Engineer: The target is 50S ribosomal protein L30e: MKLEEAVNKGKVIFGKREVERALRRGEVEEVIVAKNCPAELREEIESLAKDFKIKVREFPGDNEELGIKCKRQHLISIVAIVKGNED

The starting nanobody, numbered sequentially along its chain, is: QVQLQESGGGLVQAGGSLRLSCAASGSTSSINTMGWYRQAPGKEREFVAGIFSSGRTNYADSVKGRFTISRDNDTVYLQMNSLKPEDTAVYYCAAYVRVDYLTDEIEEYWGQGTQVTVSS

Structure prediction before any mutation:
């Protein structure tokens, strides 16, 4: 699912705490990080996502641009797209 | 802590203009983003316009070309032109502060709101 489509459908989760919880629950389709995501935070998320075989990709913009793309008016360094049709 | 005070609301005829102001006080050096939201009776609060510390702006589609957000130090302004009855709402100033750069955790601060009424 593209990020824009996921945002419009409310299929996104923001921030380290919520994304880590969703990864451990098997709810995540993909993780996206801003270009300027702090290195320590990125490494933590990548390590956890790898354990659950979830891809982490880089958004082609900074955390301001990612926030705007997600229709939020604040910085977003990490967003997760949640799996559809989970029961 | 951050305190926000809106001003400039009022009653105006359709096609008219208003300028809203929001003054931030307190621990303002850590504010990343300031902006405006609005809520009409019986509707959810919706985004209107925002301005980042970088100067980058963003607008809701419904106000593009009519509204302009600007910032002078700790005061943010919303110039509202070509007002329509559907712009009638309580307008809220918001500020976002990043409290933990490692987790990208934020705090939201809100003003009390200022009423804008656009008569036909």
């Amino acid at each position: 699912m593209k990020l824009e489509e996921a945002v419009n459908k409310g299929k996104v989760i923001f921030g380290k705490r919520e994304v880590e919880r969703a990864l451990r629950r098997g709810e995540v389709e993909e993780v996206i990080v801003a270009k300027n995501c702090p290195a320590e935070l990125r490494e933590e998320i990548e390590s956890l996502a790898k354990d659950f075989k979830i891809k982490v990709r880089e958004f082609p913009g900074d955390n301001e641009e990612l926030g705007i793309k997600c229709k939020r008016q604040h910085l977003i360094s990490i967003v997760a797209i949640v799996k559809g049709n989970e029961d | 802590q951050v305190q926000l005070q809106e001003s400039g609301g009022g009653l105006v005829q359709a096609g008219g203009s208003l300028r809203l102001s929001c003054a931030a006080s307190g621990s303002t050096s850590s504010i990343n983003t300031m902006g405006w939201y609005r809520q009409a009776p019986g509707k959810e609060r919706e985004f209107v316009a925002g301005i980042f510390s970088s100067g980058r702006t963003n607008y809701a589609d419904s106000v593009k070309g009519r509204f302009t957000i600007s910032r002078d130090n700790d005061t943010v302004y919303l110039q509202m032109n070509s007002l329509k009855p559907e712009d009638t709402a309580v307008y809220y100033c918001a500020a976002y502060v990043r409290v933990d750069y490692l987790t990208d955790e934020i705090e939201e601060y809100w003003g009390q709101g200022t009423q804008v009424t656009v008569s036909s």

Analyst: All structures and outcomes here are computed from a structural model, so they are plausible predictions that no measurement has verified.

Engineer: How does a binder with Ser54 to Tyr and Tyr101 to Trp compare with the start?

Analyst: It is predicted to bind more weakly, so the start remains the parent sequence. In CDR2, Ser54 hydrogen-bonds to target Glu64, while Tyr101 in CDR3 only grazes target Pro38. Losing the serine's bond may matter, but the variant has no reliable pose to show it.

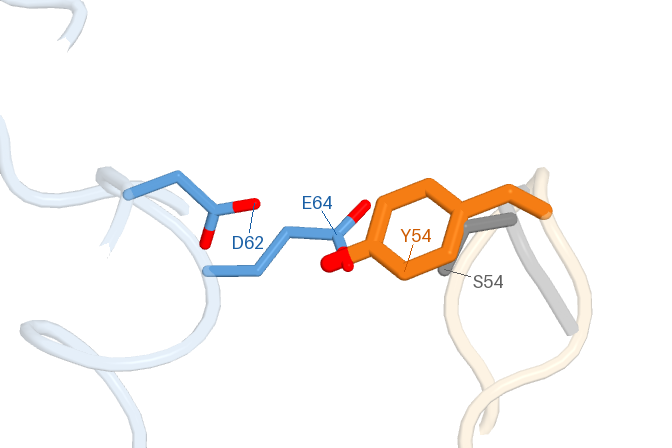
Ser54 to Tyr, overlaid on the parent's pose, with the old side chain gray, the new one orange, and target Asp62 and Glu64 blue. In every panel, a dashed line is a polar contact in that particular model; the text counts only contacts that most of the models share.

Engineer: How would you classify Asn32 to Ser with Thr33 to Ser, both in CDR1?

Analyst: Enhancing, by prediction, and both enter the parent sequence. Position 32 still rests against target Leu75. Ser33 keeps the hydrogen bond to the backbone of target Gln73 without threonine's packing. Smaller side chains may fit more easily, though no new contact explains the gain.

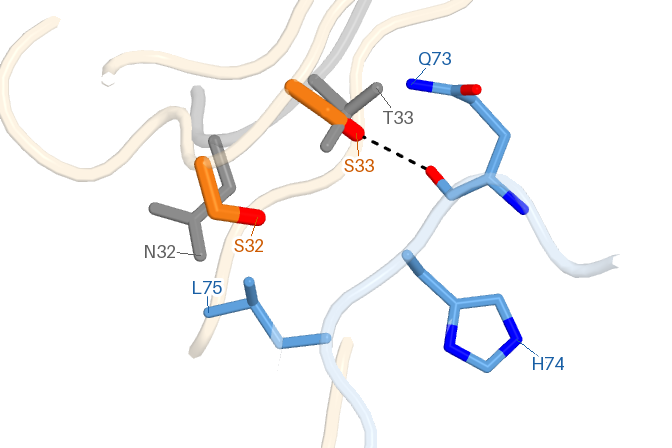
Asn32 to Ser and Thr33 to Ser beside target Gln73, His74 and Leu75.

Engineer: Is Thr57 to Trp with Tyr96 to Leu likely to gain or lose affinity?

Analyst: Likely to lose a great deal in the model, so both are dropped. Thr57 in CDR2 hardly reaches target Ile68, whereas Tyr96 in CDR3 lies against target Gln73 and His74. The variant cannot be placed confidently; either the added bulk or the missing ring could be responsible.

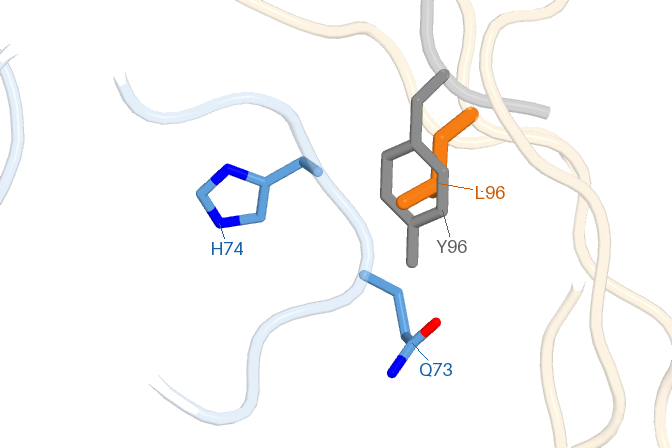
Tyr96 to Leu beside target Gln73 and His74.

Engineer: How does the binder fare with Ile106 to Asn, in CDR3?

Analyst: It is predicted to bind more tightly and becomes the parent sequence. Isoleucine simply packs against target His74. Asparagine keeps that contact and hydrogen-bonds to both His74 and the backbone of target Leu75, suggesting that its amide satisfies polar groups a hydrocarbon cannot. Binder Thr103 also gains a backbone-to-backbone bond with target Lys16.

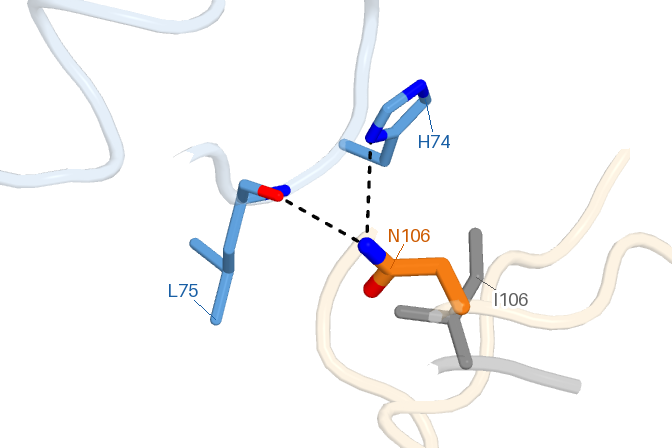
Ile106 to Asn beside target His74 and Leu75.

Engineer: Is Asp104 to Gly, in the same loop, enhancing, neutral or detrimental?

Analyst: Detrimental to predicted affinity, so aspartate stays. It packs against target Gly15, Ile76 and Ser77, and hydrogen-bonds to the Ser77 side chain and the Ser77 and Ile78 backbone. Glycine merely brushes target Leu75. The bonds from binder Thr103 to target Lys16 and binder Asn106 to target His74 also vanish, so aspartate probably anchors the loop.

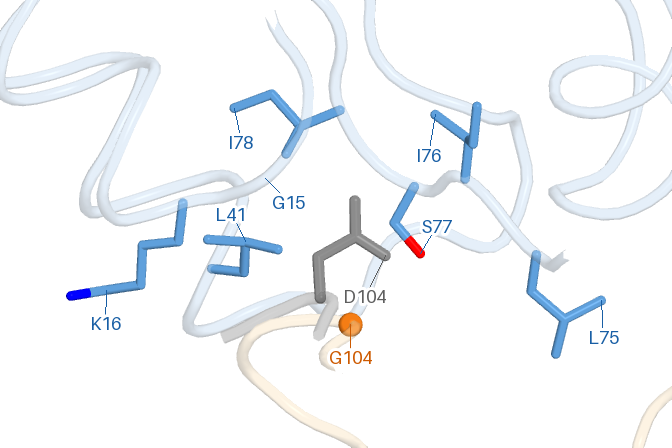
Asp104 to Gly among target Gly15, Leu75, Ile76, Ser77 and Ile78.

Engineer: Would Met34 to Ile with Tyr96 to Phe gain or lose affinity?

Analyst: Likely neither; computed affinity roughly holds, and the parent sequence is unchanged. Position 34 in CDR1 scarcely meets target Gln73 either way. Phe96 preserves tyrosine's packing against target Gln73 and His74, which suggests that the ring matters more than the hydroxyl.

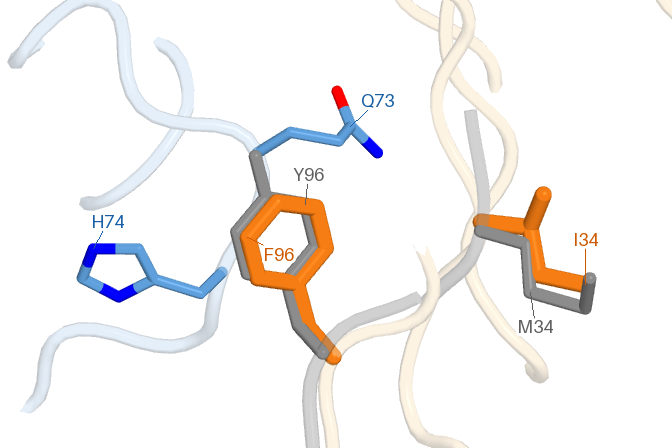
Met34 to Ile and Tyr96 to Phe with target Gln73 and His74.

Engineer: How does Ser33 to Trp with Arg98 to Leu compare?

Analyst: It is modelled to bind far more weakly and is discarded. Trp33 packs against target Gln73 but loses serine's bond to its backbone. In CDR3, Leu98 touches target Leu75 as arginine does. Binder Tyr37 gains a bond to Gln73, but binder Phe52 loses target His74, and binder Asn58 loses target Ile68 and Gln73. Tryptophan may crowd this patch, though its effect is not isolated.

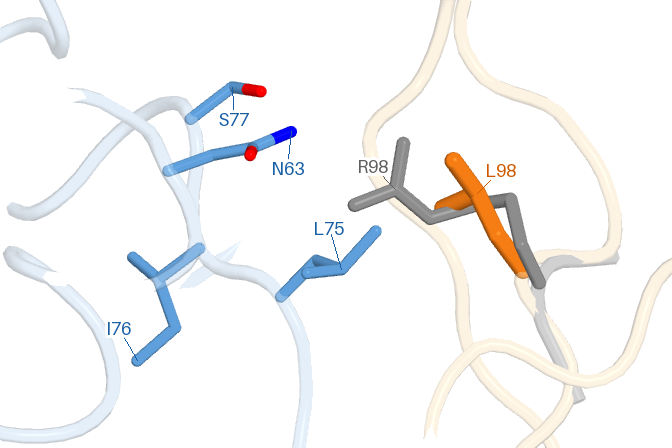
Arg98 to Leu near target Asn63, Leu75, Ile76 and Ser77.

Engineer: What is the effect of Ser32 to Glu with Asn106 to Gly?

Analyst: Strongly detrimental in the prediction, so neither is kept. Glu32 still packs against target Leu75 and adds a hydrogen bond to its backbone. Gly106, however, makes no lasting contact, giving up asparagine's bonds to target His74 and Leu75. That loss plausibly outweighs the new bond, although glutamate could also be unwelcome.

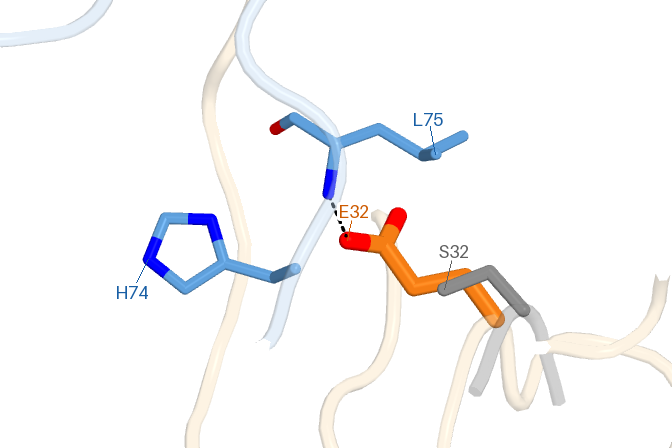
Ser32 to Glu beside target His74 and Leu75.

Engineer: Which way is affinity likely to move with Phe52 to Met, in CDR2?

Analyst: It is expected to fall sharply, so phenylalanine stays. Its ring lies against target Glu64, Ile68, Gln73, His74 and Leu75. The methionine variant has no dependable pose, but a flexible chain is presumably a poor substitute for that broad, rigid surface.

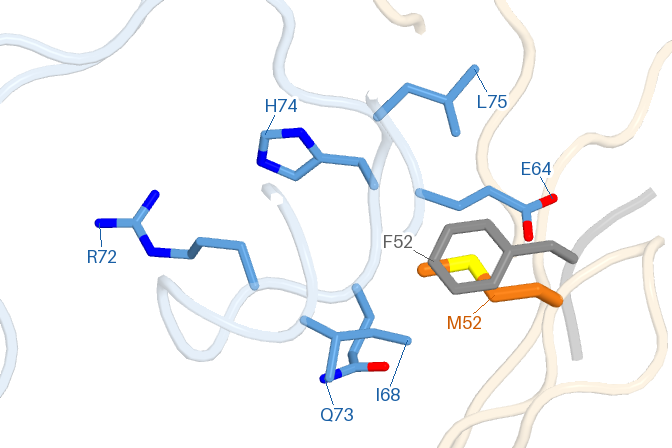
Phe52 to Met among target Glu64, Ile68, Gln73, His74 and Leu75.

Engineer: How does the variant with Thr103 to Gln, in CDR3, bind?

Analyst: More tightly, by prediction, and it becomes the parent sequence. Gln103 keeps the backbone bond with target Lys16 but loses threonine's packing there. Meanwhile, binder Arg98 gains a hydrogen bond to target Ser77, and binder Asp104 settles against target Ile78. The benefit seems indirect, perhaps because removing threonine's branch near the backbone lets the loop adjust.

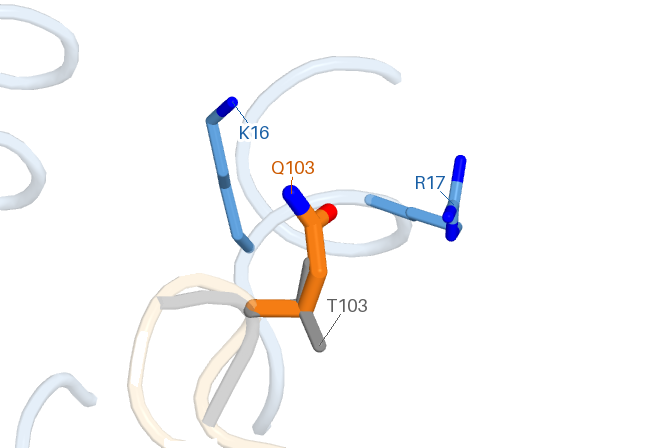
Thr103 to Gln beside target Lys16 and Arg17.

Engineer: How would you classify Ser33 to Ala with Gln103 to Thr?

Analyst: Highly detrimental to computed affinity, and both are dropped. In the parent sequence, Ser33 bonds to both the backbone and side chain of target Gln73; alanine, lacking the hydroxyl, hardly touches it. Thr103 keeps its backbone bond to target Lys16, but the previous step's new contacts disappear. Both mutations probably contribute.

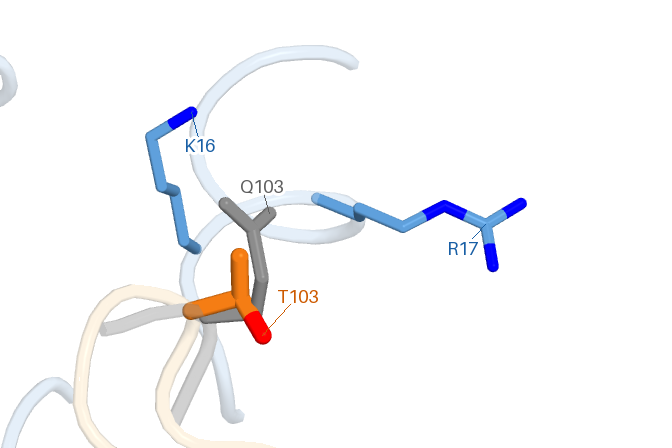
Gln103 to Thr beside target Lys16 and Arg17.

Engineer: Is Gly50 to Asp with Asp104 to Gly likely to gain or lose affinity?

Analyst: A large loss is predicted, so the parent sequence stands. Gly50 in CDR2 only grazes target Gln73, while Asp104 bonds to target Ser77 and Ile78. The variant's pose is uncertain. Removing Asp104 is already unfavorable alone, and a charged side chain at binder position 50 may add to the cost.

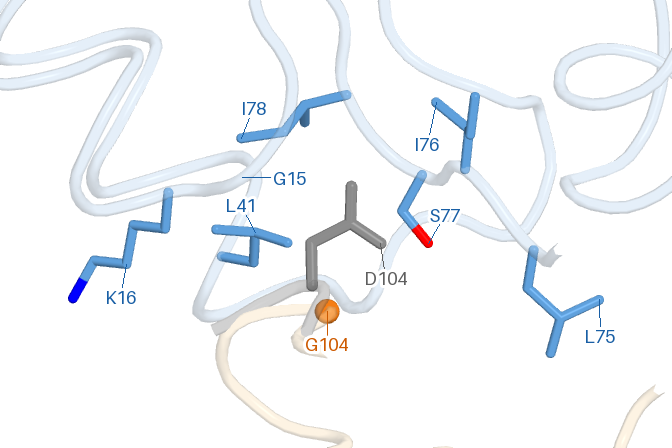
Asp104 to Gly, overlaid on the parent's pose, near target Leu75, Ile76, Ser77 and Ile78.

Engineer: How does Ile51 to Lys with Glu105 to Thr compare?

Analyst: It is predicted to bind more tightly, and both mutations join the parent sequence. Position 51 in CDR2 has only marginal contact with target Gln73, before and after. In CDR3, Glu105 gives up a salt bridge to target Arg17, and threonine finds no steady partner. These contacts do not explain the improvement.

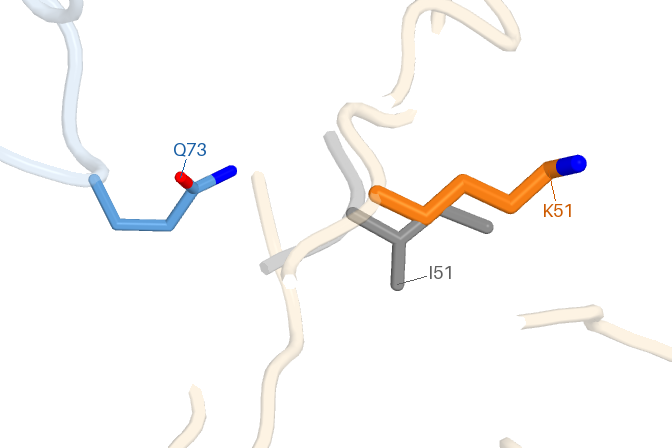
Ile51 to Lys with target Gln73.

Engineer: Is Gln103 to Thr with Asn106 to Ile enhancing, neutral or detrimental?

Analyst: Strongly detrimental in the model, so neither reversion is kept. Thr103 regains packing against target Lys16, but Ile106 only rests against target His74, without asparagine's hydrogen bonds. Also lost are binder Ser33's bond to the target Gln73 side chain, binder Arg56's salt bridge to target Glu65, and binder Leu102's contact with target Glu40. The outcome agrees with the earlier single mutations at both positions.

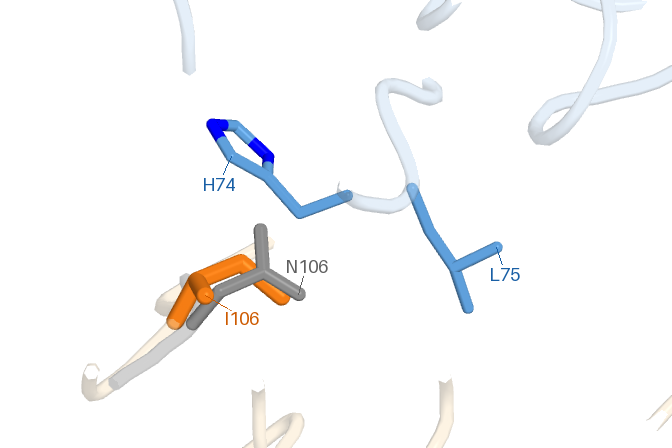
Asn106 to Ile beside target His74 and Leu75.

Engineer: Would Ser32 to Phe gain or lose affinity?

Analyst: It is expected to lose a lot, so serine stays. Phenylalanine touches target His74 as well as Leu75, but binder Arg98 loses its bond to target Ser77. The ring may disturb the neighboring CDR3, so touching more of the target need not help.

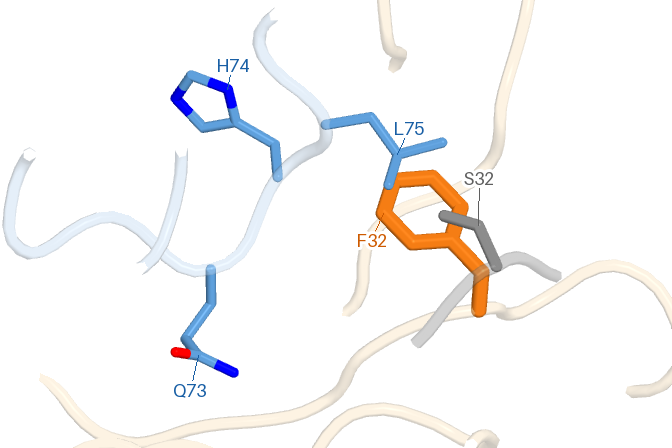
Ser32 to Phe beside target Gln73, His74 and Leu75.

Engineer: How does the binder fare with Arg98 to Asn and Leu102 to Phe, both in CDR3?

Analyst: It is predicted to bind more weakly, and the parent sequence stands. Asn98 still meets target Leu75 but lacks arginine's bond to target Ser77, probably because it is too short. Phe102 extends leucine's contact with target Glu40 to Lys16, Leu41 and Glu44. That wider packing either fails to compensate or carries its own cost.

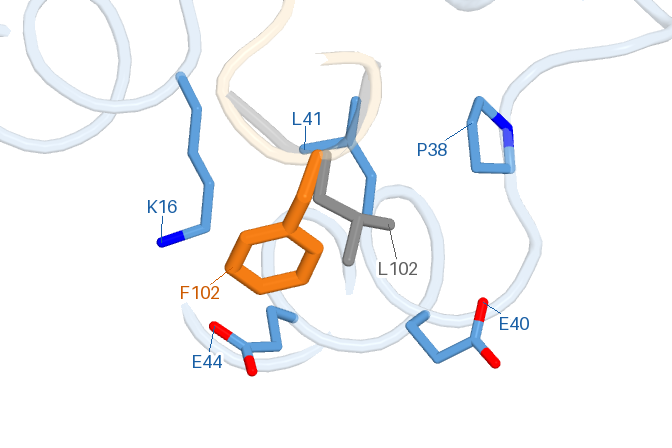
Leu102 to Phe among target Lys16, Pro38, Glu40, Leu41 and Glu44.

Engineer: What is the effect of Asn58 to Val with Asn106 to Ser?

Analyst: Very detrimental to modelled affinity, so both are dropped. Val58 in CDR2 still packs against target Ile68 but cannot make asparagine's hydrogen bond to target Gln73. Ser106 loses hold of target His74 and Leu75, perhaps for lack of reach. Gln73 gains bonds to the backbone of binder Gly35 and Ala94 while losing some contact with binder Ser33, suggesting a rearranged polar network.

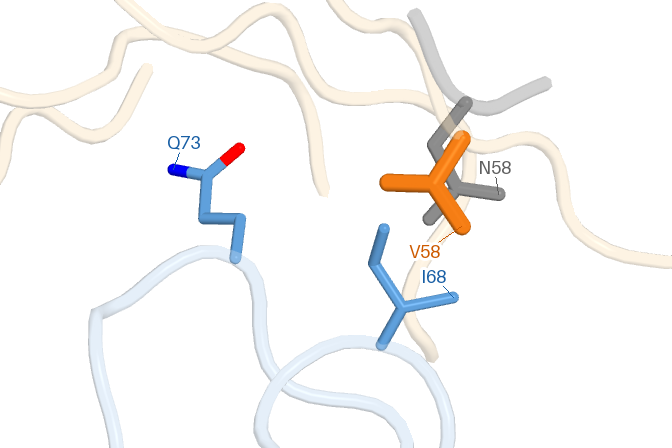
Asn58 to Val beside target Ile68 and Gln73.

Engineer: Is Phe52 to Leu likely to gain or lose affinity?

Analyst: Likely to lose heavily, by prediction, so phenylalanine remains. Leucine retains target Glu64 but loses Ile68, Gln73, His74 and Leu75. Binder Ser33 also loses its packing and side-chain bond with Gln73. Together with the methionine step, this suggests that hydrophobicity alone cannot replace the ring.

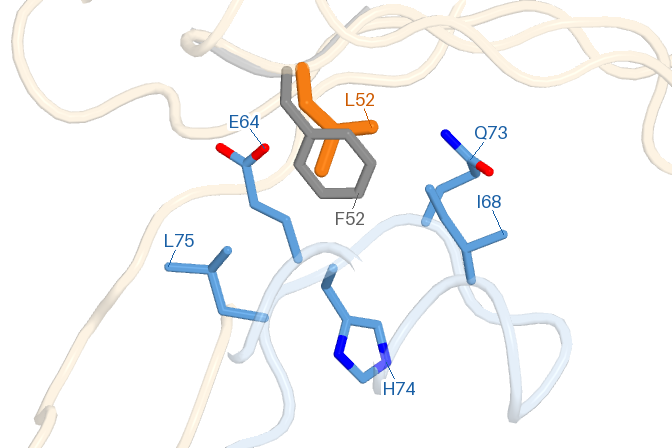
Phe52 to Leu among target Glu64, Ile68, Gln73, His74 and Leu75.

Engineer: Which design comes out best overall?

Analyst: The one carrying Asn32 to Ser, Thr33 to Ser, Ile51 to Lys, Thr103 to Gln, Glu105 to Thr and Ile106 to Asn. It is predicted to be far better than the start, with a confidently modelled interface.

Its sequence is: QVQLQESGGGLVQAGGSLRLSCAASGSTSSISSMGWYRQAPGKEREFVAGKFSSGRTNYADSVKGRFTISRDNDTVYLQMNSLKPEDTAVYYCAAYVRVDYLQDTNEEYWGQGTQVTVSS

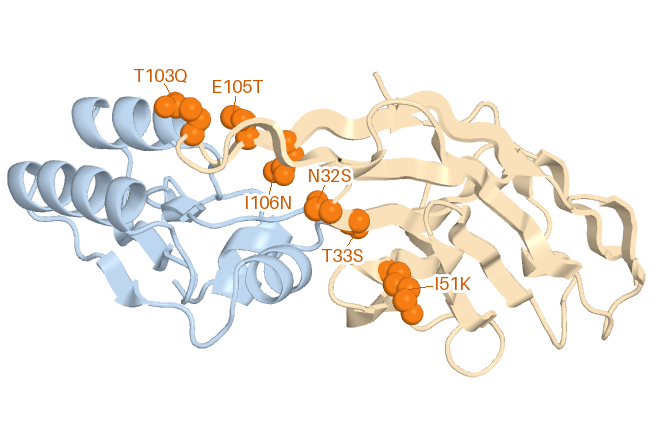
The whole final complex, with the target pale blue, the binder pale orange, and side chains that differ from the start as orange spheres.

Engineer: What does this target want from a binder?

Analyst: The predictions favor aromatic packing and well-placed hydrogen bonds along target Gln73 to Ile78. Single mutations give the clearest support to the binder's Phe52 ring, Asp104 carboxylate and Asn106 amide, with Gln103 apparently helping indirectly. They also favor small Ser32 over a bulky ring.

Paired mutations suggest, less firmly, a small hydroxyl at binder position 33, an amide at 58, an aromatic ring at 96 and arginine's reach at 98. Binder Ser54 and Arg56 complement the acidic patch around target Glu64, though neither is tested alone.

The predictions argue against bulk at binder positions 32 and 33, nonaromatic replacements at 52, and stripping the polar groups from 104 or 106, even when new contacts appear elsewhere.